Fitting an antibody to a mixed surface on a Hexamita inflata phospholipid scramblase

This site mixes acidic, basic and hydrophobic side chains across several strands and loops. A binder has to cover the greasy parts without burying a charge or backbone polar group that then has no partner.

Target: MMVQKFYMQEKVFGFQNEFFIKNELGQDCFVVFSKLFSLAQKHSLLNCQRQELLSVENKLFSWLPTFYVKQNEQLLLTIKQECTCMSQELTITGTKNWKVLGDYFAHDFQIFENGQVVARISKAWFSWGDSFLIEVYYAQPEYVIAVVMAIHRIIEQQRRNSSNSMM

Starting antibody Fv: VH: QVQLVQSGAEVKKPGASVKLSCKASGYTFTNDYINWVRQAPGQGLEWIGRIDLSSGYTSYAQKFQGRATLTADESTSTAYMELSSLRSEDTAVYFCARDNFLSHFLVIAYWGQGTLVTVSS VL: DIQMTQSPSSLSASVGDRVTITCRASQSVVDFLNWYQQKPGKAPKLLIYAASKLQSGVPSRFSGSGSGTDFTLTISSLQPEDFATYYCQQNFLVPYTFGQGTKVEIK

Backbone model:
Amino acid sequence: MMVQKFYMQEKVFGFQNEFFIKNELGQDCFVVFSKLFSLAQKHSLLNCQRQELLSVENKLFSWLPTFYVKQNEQLLLTIKQECTCMSQELTITGTKNWKVLGDYFAHDFQIFENGQVVARISKAWFSWGDSFLIEVYYAQPEYVIAVVMAIHRIIEQQRRNSSNSMM
Amino acid sequence: QVQLVQSGAEVKKPGASVKLSCKASGYTFTNDYINWVRQAPGQGLEWIGRIDLSSGYTSYAQKFQGRATLTADESTSTAYMELSSLRSEDTAVYFCARDNFLSHFLVIAYWGQGTLVTVSS
Amino acid sequence: DIQMTQSPSSLSASVGDRVTITCRASQSVVDFLNWYQQKPGKAPKLLIYAASKLQSGVPSRFSGSGSGTDFTLTISSLQPEDFATYYCQQNFLVPYTFGQGTKVEIK
Repeated sequence: MMVQKFYMQEKVFGFQNEFFIKNELGQDCFVVFSKLFSLAQKHSLLNCQRQELLSVENKLFSWLPTFYVKQNEQLLLTIKQECTCMSQELTITGTKNWKVLGDYFAHDFQIFENGQVVARISKAWFSWGDSFLIEVYYAQPEYVIAVVMAIHRIIEQQRRNSSNSMM
Repeated sequence: QVQLVQSGAEVKKPGASVKLSCKASGYTFTNDYINWVRQAPGQGLEWIGRIDLSSGYTSYAQKFQGRATLTADESTSTAYMELSSLRSEDTAVYFCARDNFLSHFLVIAYWGQGTLVTVSS
Repeated sequence: DIQMTQSPSSLSASVGDRVTITCRASQSVVDFLNWYQQKPGKAPKLLIYAASKLQSGVPSRFSGSGSGTDFTLTISSLQPEDFATYYCQQNFLVPYTFGQGTKVEIK
């Protein structure tokens, strides 16, 4: 079983439309392309040849953060934040049935398929700064990365909400 | 104070089935994974399978696929394991065990007291 | 299936001795390796998870190390209550599997 490792930037500048996901050797493996001014805030995941693999977009008018992962306009996954008191949890349904458990502000969580770990995400330092280290064990990397993209969006939402509450 | 209390010892003849229970207390019986592990006399531990109590999904070791059935009743906080077509080599202590979420790892951490199943002609 | 092989199968040691038990996986389990203690007639008790993390309430004389395929449980100063059988267990790939066990006897 080969473990694949990827590094994804924690910070995205406001008008930056794309950023890279790299392997341990610093080579580009994926590109995230953002439509920051769209209503659904669509983000595309591209391969190195800039072919779209997946897109991640917000569900409009949801009580808790919900994201749709699509390929060629076909819905593949729904990623939903659950309301729990003790831990942060996402439920992924569709072509995969996954749970995300852990602390995504700490960059420390795991993805499970029926209790079997398929990926681990941790905090790491890389050449460009603070990163998500994405270790993929039993999944297609693009699906794991789509989940991390959704989590990154949740983290940014929480930071904005906390800033507003302090006002 | 998580507790898993298992049903009492069983004596069965070859070919019969047995259904064991595992009642949880001291926490909410939701979003849990209940594992079943057995130990033949004088031997080591053998994982049978697991049920996800939130979804009902089950996973089984290949050796038990088709013979073991894991179920649960959320209203009574009770998990069940049924093992069919019993043979003498199925004589063992059967444990139920709950995963715990430790530093973001799912790890078998809380064990029931075990139920002895004896299969003899 | 991932086979877990423990060494030794048994050992005898005196109170105060340093005891080392090894566990080898047939393929990498990364750090998804746990250690359990089992006393006669009792259910197993979790000691170490994630190769090296000490479970709450477990004495600090117990430690774990390793990653990939080779793992070690160490008891730095053996106590009389440490008479038991010890099992490693991988939870990386279903079916989860245990080592065959290491019986520790106190002289």

All structures and binding outcomes here come from computer prediction, and none is measured. Antibody residues are labelled HC (heavy chain) or LC (light chain), and unlabelled ones are the target's. Numbering is sequential along each chain and follows no antibody scheme. Each candidate is built from the incumbent, the best design so far, and compared with it.

Candidate 1. Asparagine goes in place of HC Asp52, methionine in place of HC Phe101 and threonine in place of HC Ser103. The aspartate pairs with target Lys99, the phenylalanine covers Leu101 and Gly102, and the serine has no lasting contact. The model reports improved binding, so this becomes the incumbent. HC Met101 keeps Leu101 and the Lys99 salt bridge goes, while HC Tyr33 and LC Phe92 gain hydrogen bonds to Gly115 and Gln116. The benefit may come from those indirect adjustments.

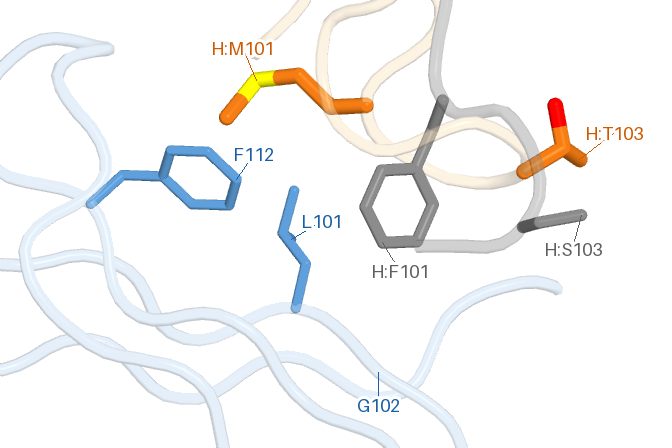
Methionine for HC Phe101 and threonine for HC Ser103 near Leu101, Gly102 and Phe112, with old side chains gray, new ones orange and target residues blue. Throughout, dashed lines are the polar contacts of just the one model drawn; some don't hold up in repeat predictions, and the text doesn't count them.

Candidate 2. Lysine goes in place of HC Tyr33, leucine in place of HC Phe105 and isoleucine in place of HC Leu106. The tyrosine hydrogen-bonds to the backbone of Asn114 and Gly115. The phenylalanine covers Leu101, Gly102, Gln110 and Phe112, and the leucine meets Phe112 and Gly115. The variant is predicted to perform far worse than the incumbent. No reliable complex emerges, so the responsible swap is unclear.

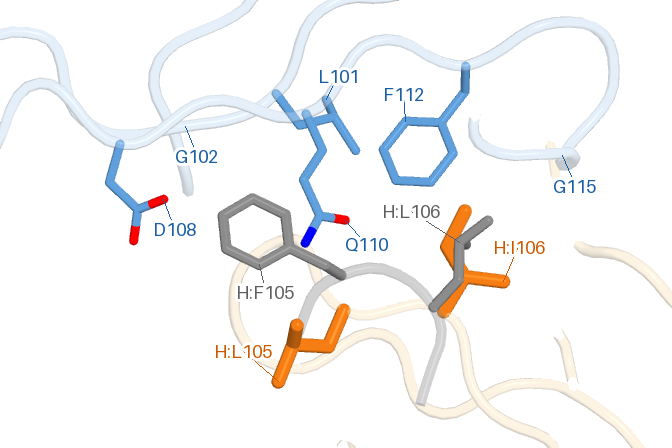
Leucine for HC Phe105 and isoleucine for HC Leu106, with target Leu101, Gln110, Phe112 and Gly115.

Candidate 3. This has aspartate in place of HC Asn31, glutamate in place of HC Tyr57 and tyrosine in place of HC Phe105. The asparagine hydrogen-bonds to Glu89, the old tyrosine rests against Asn114, and the phenylalanine covers the patch around Leu101 and Phe112. With these swaps, predicted binding weakens. HC Asp31 pairs with Lys99 and HC Glu57 hydrogen-bonds to Asn114, but HC Tyr105 only grazes Gln110 and Arg120. The new polar bonds may not repay the lost hydrophobic cover.

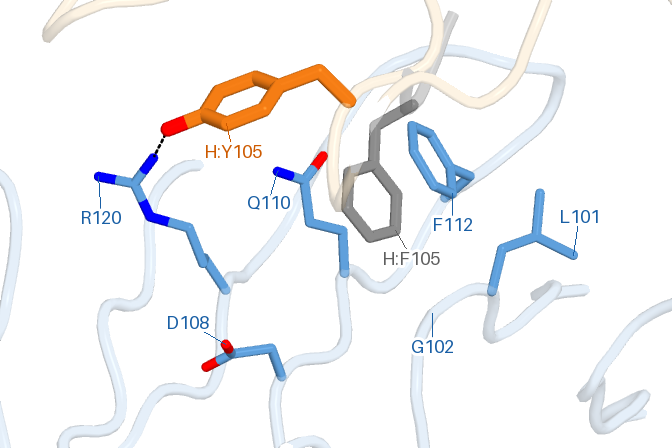
Tyrosine for HC Phe105, with target Leu101, Gln110, Phe112 and Arg120.

Candidate 4. Valine goes in place of HC Met101, leucine in place of LC Phe32 and alanine in place of LC Leu93. The methionine touches Leu101, the phenylalanine sits among Gln110, Val117, Arg120 and Tyr137, and the leucine meets Tyr138. The model reports severely impaired binding, with no dependable placement. Every swap shrinks a side chain, and losing the well-surrounded ring is plausibly the costliest.

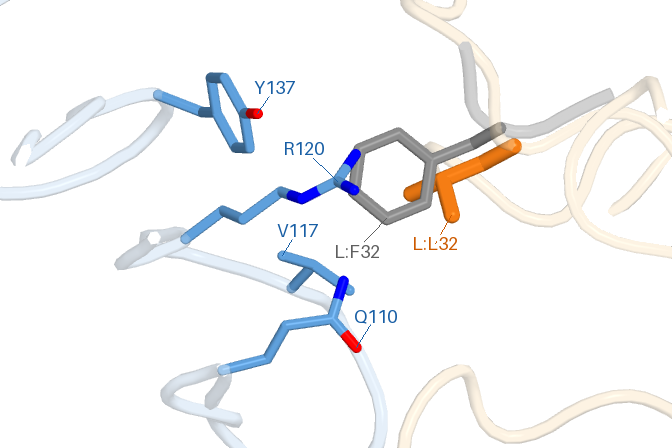
Leucine for LC Phe32, with target Gln110, Val117, Arg120 and Tyr137.

Candidate 5. The swaps are leucine in place of HC Phe29, serine in place of HC Asn31 and arginine in place of LC Leu93. The old residues respectively brush Met86, hydrogen-bond to Glu89 and lean on Tyr138. Predicted performance is on par with the incumbent, which stays. HC Ser31 preserves the Glu89 bond, and LC Arg93 keeps Tyr138 while bonding to the Val117 backbone. LC Phe92 loses its bond to Gln116, so gains and losses may cancel.

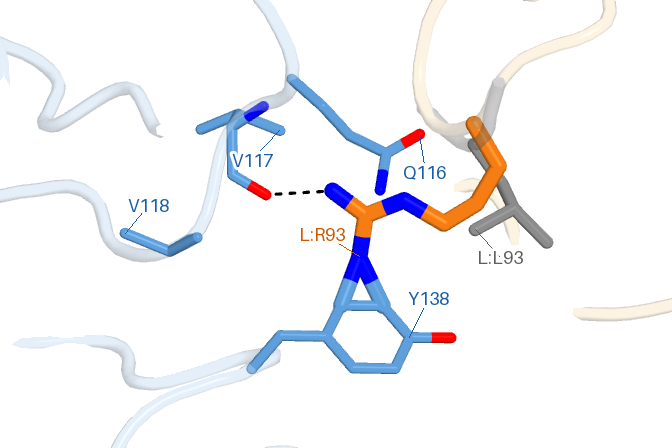
Arginine for LC Leu93, with target Gln116, Val117 and Tyr138.

Candidate 6. Aspartate goes in place of HC Asn31, leucine in place of HC Tyr57 and leucine in place of LC Phe92. The first two touch Glu89 and Asn114 respectively. The phenylalanine contacts Met1, Val117, Tyr137 and Tyr138, and its backbone bonds to Gln116. Once these are introduced, modelled binding weakens. HC Asp31 reaches Lys99 but sits near the like-charged Glu89, and LC Leu92 loses Val117 and the Gln116 bond. Repulsion and thinner packing could both contribute.

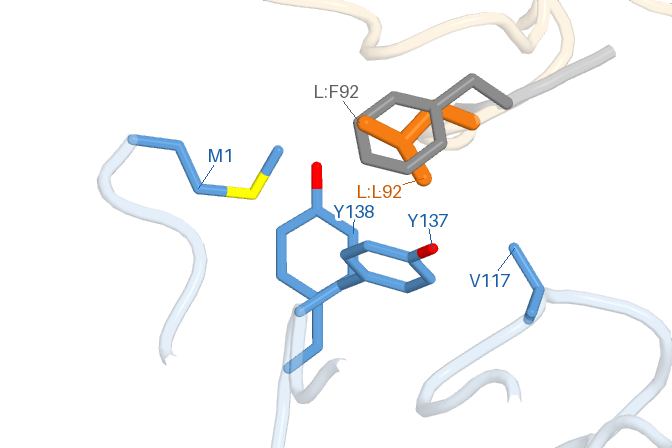
Leucine for LC Phe92, with target Met1, Val117, Tyr137 and Tyr138.

Candidate 7. This has methionine in place of HC Tyr33, leucine in place of HC Tyr57 and glutamate in place of LC Asp31. The tyrosines engage the Asn114–Gly115 loop, and the aspartate pairs with Arg120. The model reports greatly impaired binding and cannot settle on a complex. Methionine lacks the hydroxyl for those backbone bonds, and glutamate's extra length could misplace its charge, though neither explanation is tested alone.

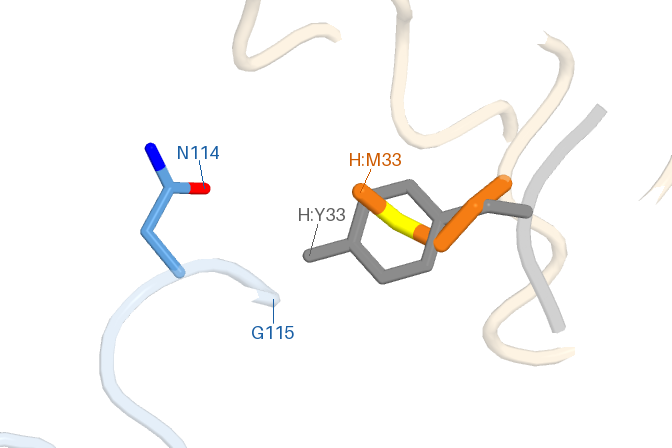
Methionine for HC Tyr33, with target Asn114 and Gly115.

Candidate 8. Valine goes in place of HC Tyr33, tyrosine in place of HC Phe105 and glycine in place of LC Leu93. The old residues engage the Asn114–Gly115 backbone, the Leu101 and Phe112 patch, and Tyr138 respectively. The variant is predicted to do worse than the incumbent. All the replacements make only glancing contact, and LC Phe92 slips off Val117. HC His104 regains an earlier hydrogen bond to Asp108, apparently too little compensation.

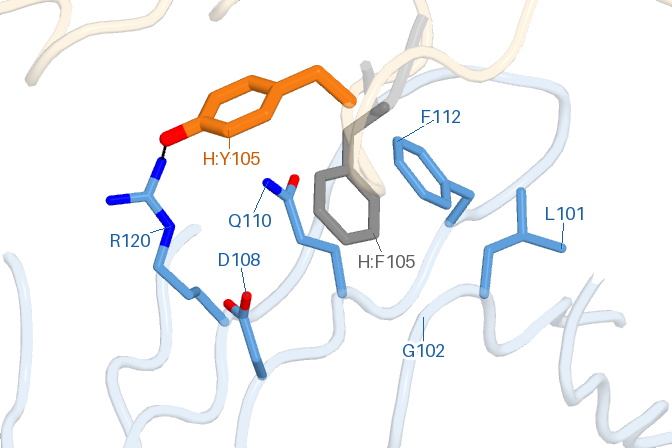
Tyrosine for HC Phe105, with target Leu101, Asp108, Phe112 and Arg120.

Candidate 9. Glutamate goes in place of LC Asp31, tryptophan in place of LC Phe32 and histidine in place of LC Phe92. The aspartate pairs with Arg120, and both rings press against Val117 and Tyr137. With these swaps, predicted binding weakens sharply, leaving no trustworthy arrangement. Tryptophan may be too bulky and histidine too polar, which would mean aromaticity alone is insufficient here.

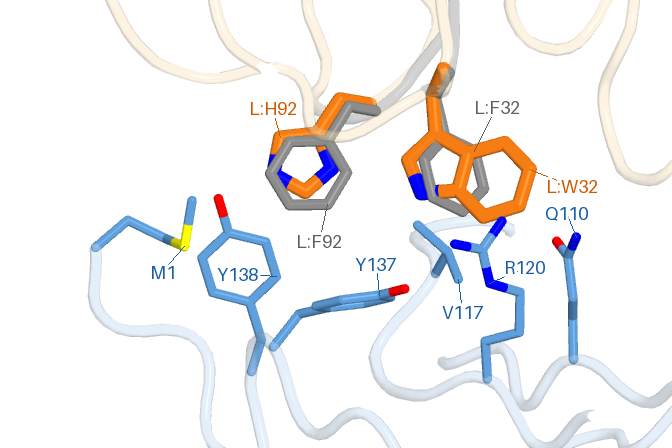
Tryptophan for LC Phe32 and histidine for LC Phe92, overlaid on the earlier design's pose beside target Val117, Arg120 and Tyr137.

Candidate 10. This has histidine in place of HC Arg50, glutamine in place of HC Leu106 and alanine in place of LC Phe92. The arginine bonds to the Asn114–Gly115 backbone, the leucine touches Phe112 and Gly115, and the phenylalanine spans Met1, Val117, Tyr137 and Tyr138. The model reports badly impaired binding and an uncertain placement. Stripping hydrophobic contact from both chains at once is a likely cause.

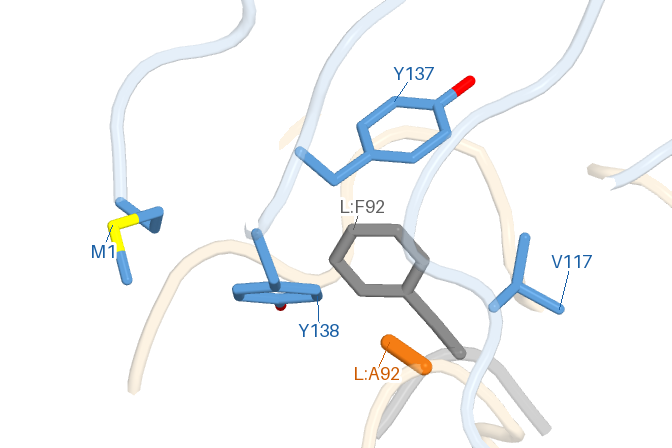
Alanine for LC Phe92, with target Met1, Val117, Tyr137 and Tyr138.

Candidate 11. Leucine goes in place of HC Arg50, glutamate in place of HC Tyr57 and lysine in place of HC Phe105. The arginine and tyrosine engage the Asn114–Gly115 loop, and the phenylalanine covers Leu101, Gly102, Gln110 and Phe112. The variant is predicted to outperform the incumbent and replaces it. HC Lys105 forms a salt bridge with Asp108 while lying against Gln110, HC Leu50 touches Gly115, and HC Glu57 skims Asn114. Lysine may earn back the lost ring contacts through a charge pair that leucine and tyrosine cannot offer, though its contribution is not isolated.

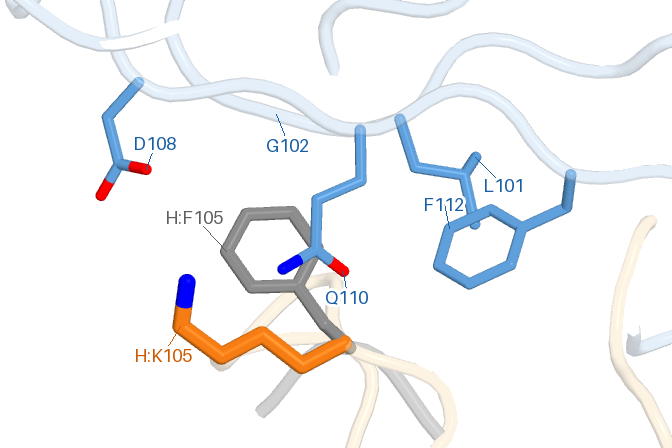
Lysine for HC Phe105, with target Asp108, Gln110 and Phe112.

Candidate 12. The swaps are glycine in place of LC Ser28, isoleucine in place of LC Leu93 and phenylalanine in place of LC Tyr96. The serine has no regular partner, the leucine meets Tyr138, and the tyrosine hydrogen-bonds to the Gly115 backbone. With these in, expected binding drops steeply and no credible complex forms. The missing hydroxyl is the obvious suspect, although glycine could also loosen its loop.

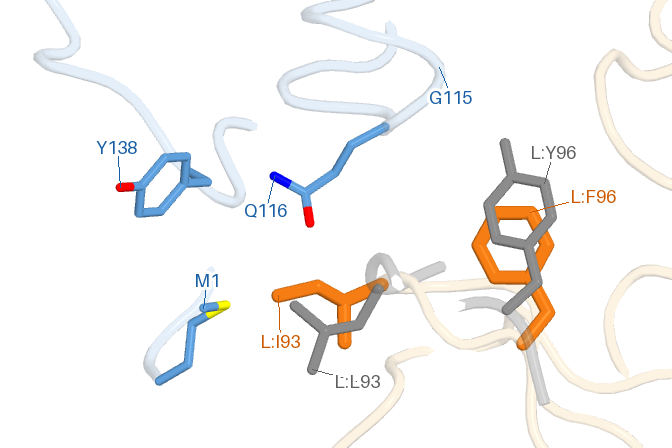
Isoleucine for LC Leu93 and phenylalanine for LC Tyr96, with target Gly115, Gln116 and Tyr138.

Candidate 13. Tyrosine goes in place of HC Leu50, histidine in place of LC Asp31 and leucine in place of LC Val94. The old leucine touches Gly115, the aspartate pairs with Arg120, and the valine contacts Gln116 and bonds to it through its backbone. The model reports heavily impaired binding, without a dependable structure. Histidine removes the negative charge facing Arg120, and the larger side chains might crowd the target's loop.

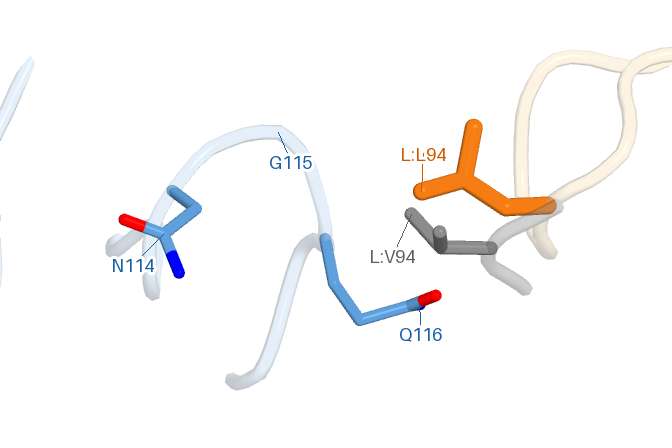
Leucine for LC Val94, with target Asn114, Gly115 and Gln116.

Candidate 14. This has phenylalanine in place of HC Leu50, tyrosine in place of HC Leu102 and arginine in place of LC Leu93. The first leucine touches Gly115, the second has no stable contact, and the third meets Tyr138. The variant is predicted to beat the incumbent and takes over. HC Phe50 lies against Gly115, while HC Tyr102 stays off the target. LC Arg93 contacts Gln116 and bonds to the Val117 backbone, as does the backbone of LC Phe92. LC Val30 also gains Tyr137. A closer fit along this stretch probably helps, but the same arginine came with no net gain in candidate 5.

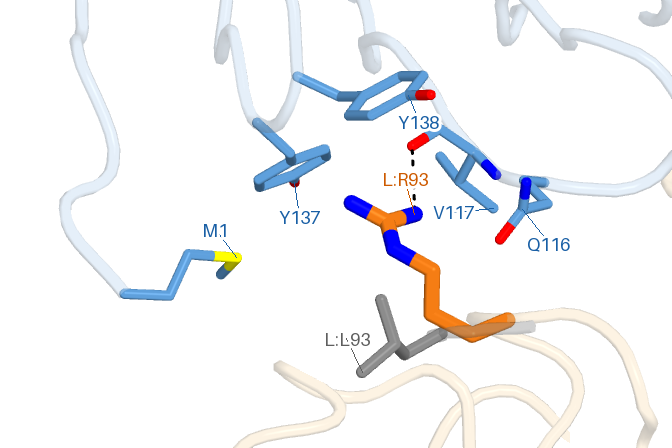
Arginine for LC Leu93, with target Gln116, Val117 and Tyr138.

Candidate 15. Aspartate goes in place of HC Asn31, valine in place of LC Phe32 and lysine in place of LC Arg93. The asparagine bonds to Glu89, the ring sits among Gln110, Val117, Arg120 and Tyr137, and the arginine holds Gln116 and the Val117 backbone. With these swaps, predicted binding is much weaker, and the docking is unresolved. Valine probably leaves a gap, and aspartate risks repelling Glu89.

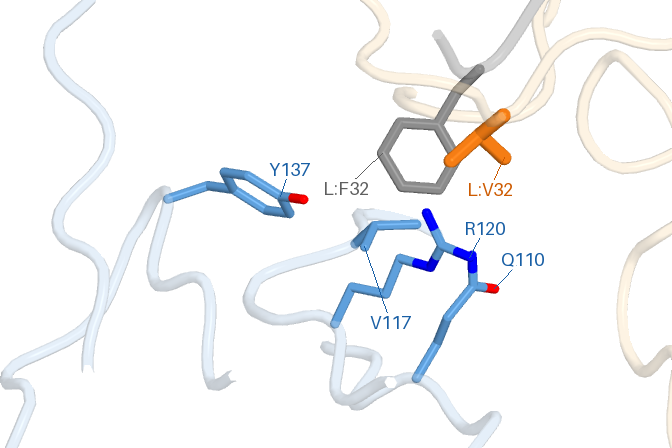
Valine for LC Phe32, with target Gln110, Val117, Arg120 and Tyr137.

Candidate 16. Glycine goes in place of LC Asp31, methionine in place of LC Phe92 and phenylalanine in place of LC Arg93. The aspartate pairs with Arg120, the old ring touches Met1, Val117 and Tyr137, and the arginine bonds to the Val117 backbone. The model reports impaired binding. LC Met92 preserves the ring's contacts, but LC Gly31 loses the salt bridge and LC Phe93 trades its position's hydrogen bond for contact with Tyr138. The polar losses seem the likelier cause.

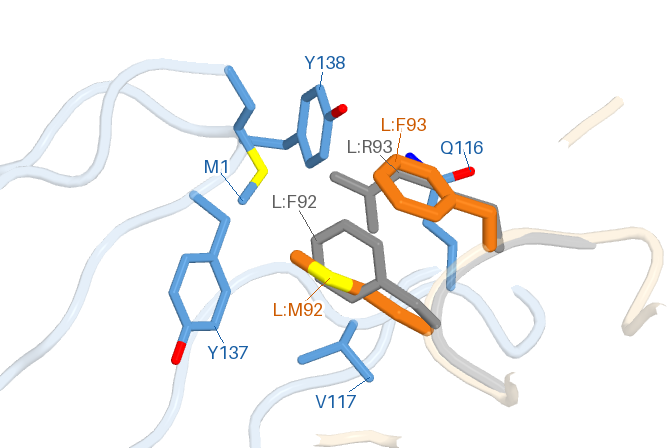
Methionine for LC Phe92 and phenylalanine for LC Arg93, with target Met1, Val117, Tyr137 and Tyr138.

Candidate 17. This has leucine in place of HC Asn52, isoleucine in place of HC Leu106 and methionine in place of LC Phe32. The asparagine brushes Lys99, the leucine spans Leu101, Phe112 and Gly115, and the ring meets Gln110, Val117, Arg120 and Tyr137. The variant is predicted to fall far behind the incumbent. HC Leu52 rests against Lys99, but HC Ile106 keeps only Phe112, and LC Met32 loses Gln110 and Arg120. Side-chain shape seems to matter beyond hydrophobicity.

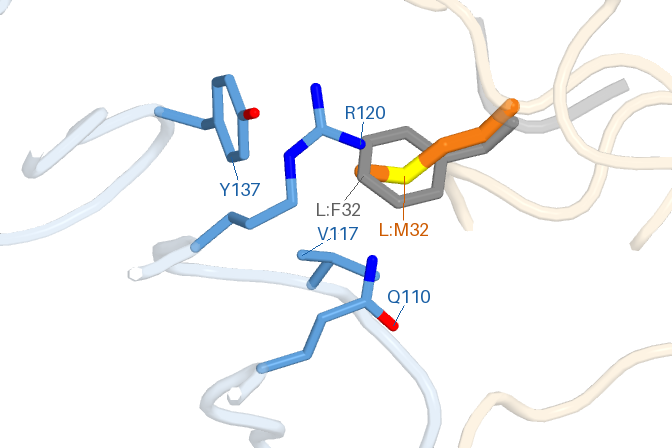
Methionine for LC Phe32, with target Gln110, Val117, Arg120 and Tyr137.

The best design overall is candidate 14, which also carries the swaps from candidates 1 and 11. It is predicted to bind far better than the start, with a confidently modelled interface in which HC Glu57 pairs with Lys99.

Final Fv: VH: QVQLVQSGAEVKKPGASVKLSCKASGYTFTNDYINWVRQAPGQGLEWIGFINLSSGETSYAQKFQGRATLTADESTSTAYMELSSLRSEDTAVYFCARDNMYTHKLVIAYWGQGTLVTVSS VL: DIQMTQSPSSLSASVGDRVTITCRASQSVVDFLNWYQQKPGKAPKLLIYAASKLQSGVPSRFSGSGSGTDFTLTISSLQPEDFATYYCQQNFRVPYTFGQGTKVEIK

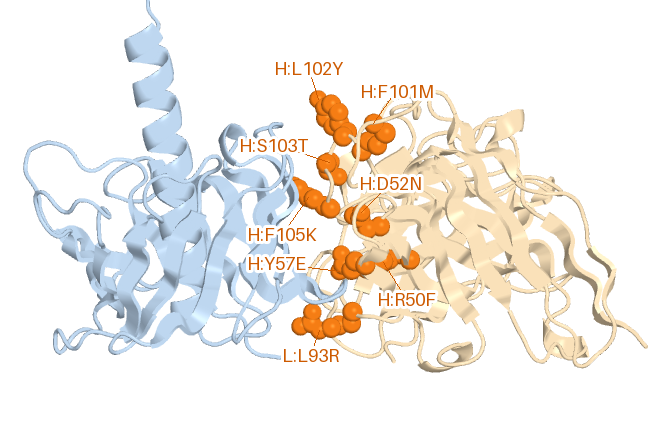
The whole final complex, with the target pale blue, the antibody pale orange and side chains that differ from the start as orange spheres.

So what does this target want? Since swaps always come in groups, these preferences are inferences. The predictions favor a hydrophobic core, with LC Phe32 and LC Phe92 against Val117 and Tyr137, and HC Leu106 across Leu101, Phe112 and Gly115. Along the Gly115–Val117 stretch they favor close nonpolar contact from HC Phe50 and LC Val94, plus side chains that bond to the target's backbone, namely LC Tyr96 and LC Arg93. Around that core they favor matched charges: LC Asp31 with Arg120, HC Lys105 with Asp108 and HC Glu57 with Lys99. Glu89 suits a neutral hydrogen-bond donor, asparagine or serine, at HC 31.

The predictions argue against aspartate at HC 31, tyrosine at HC 105, and replacing LC Asp31, LC Phe32, LC Phe92 or HC Leu106, even with something similar. Every candidate replacing HC Tyr33 also loses ground, although that residue is not among the final design's main contacts.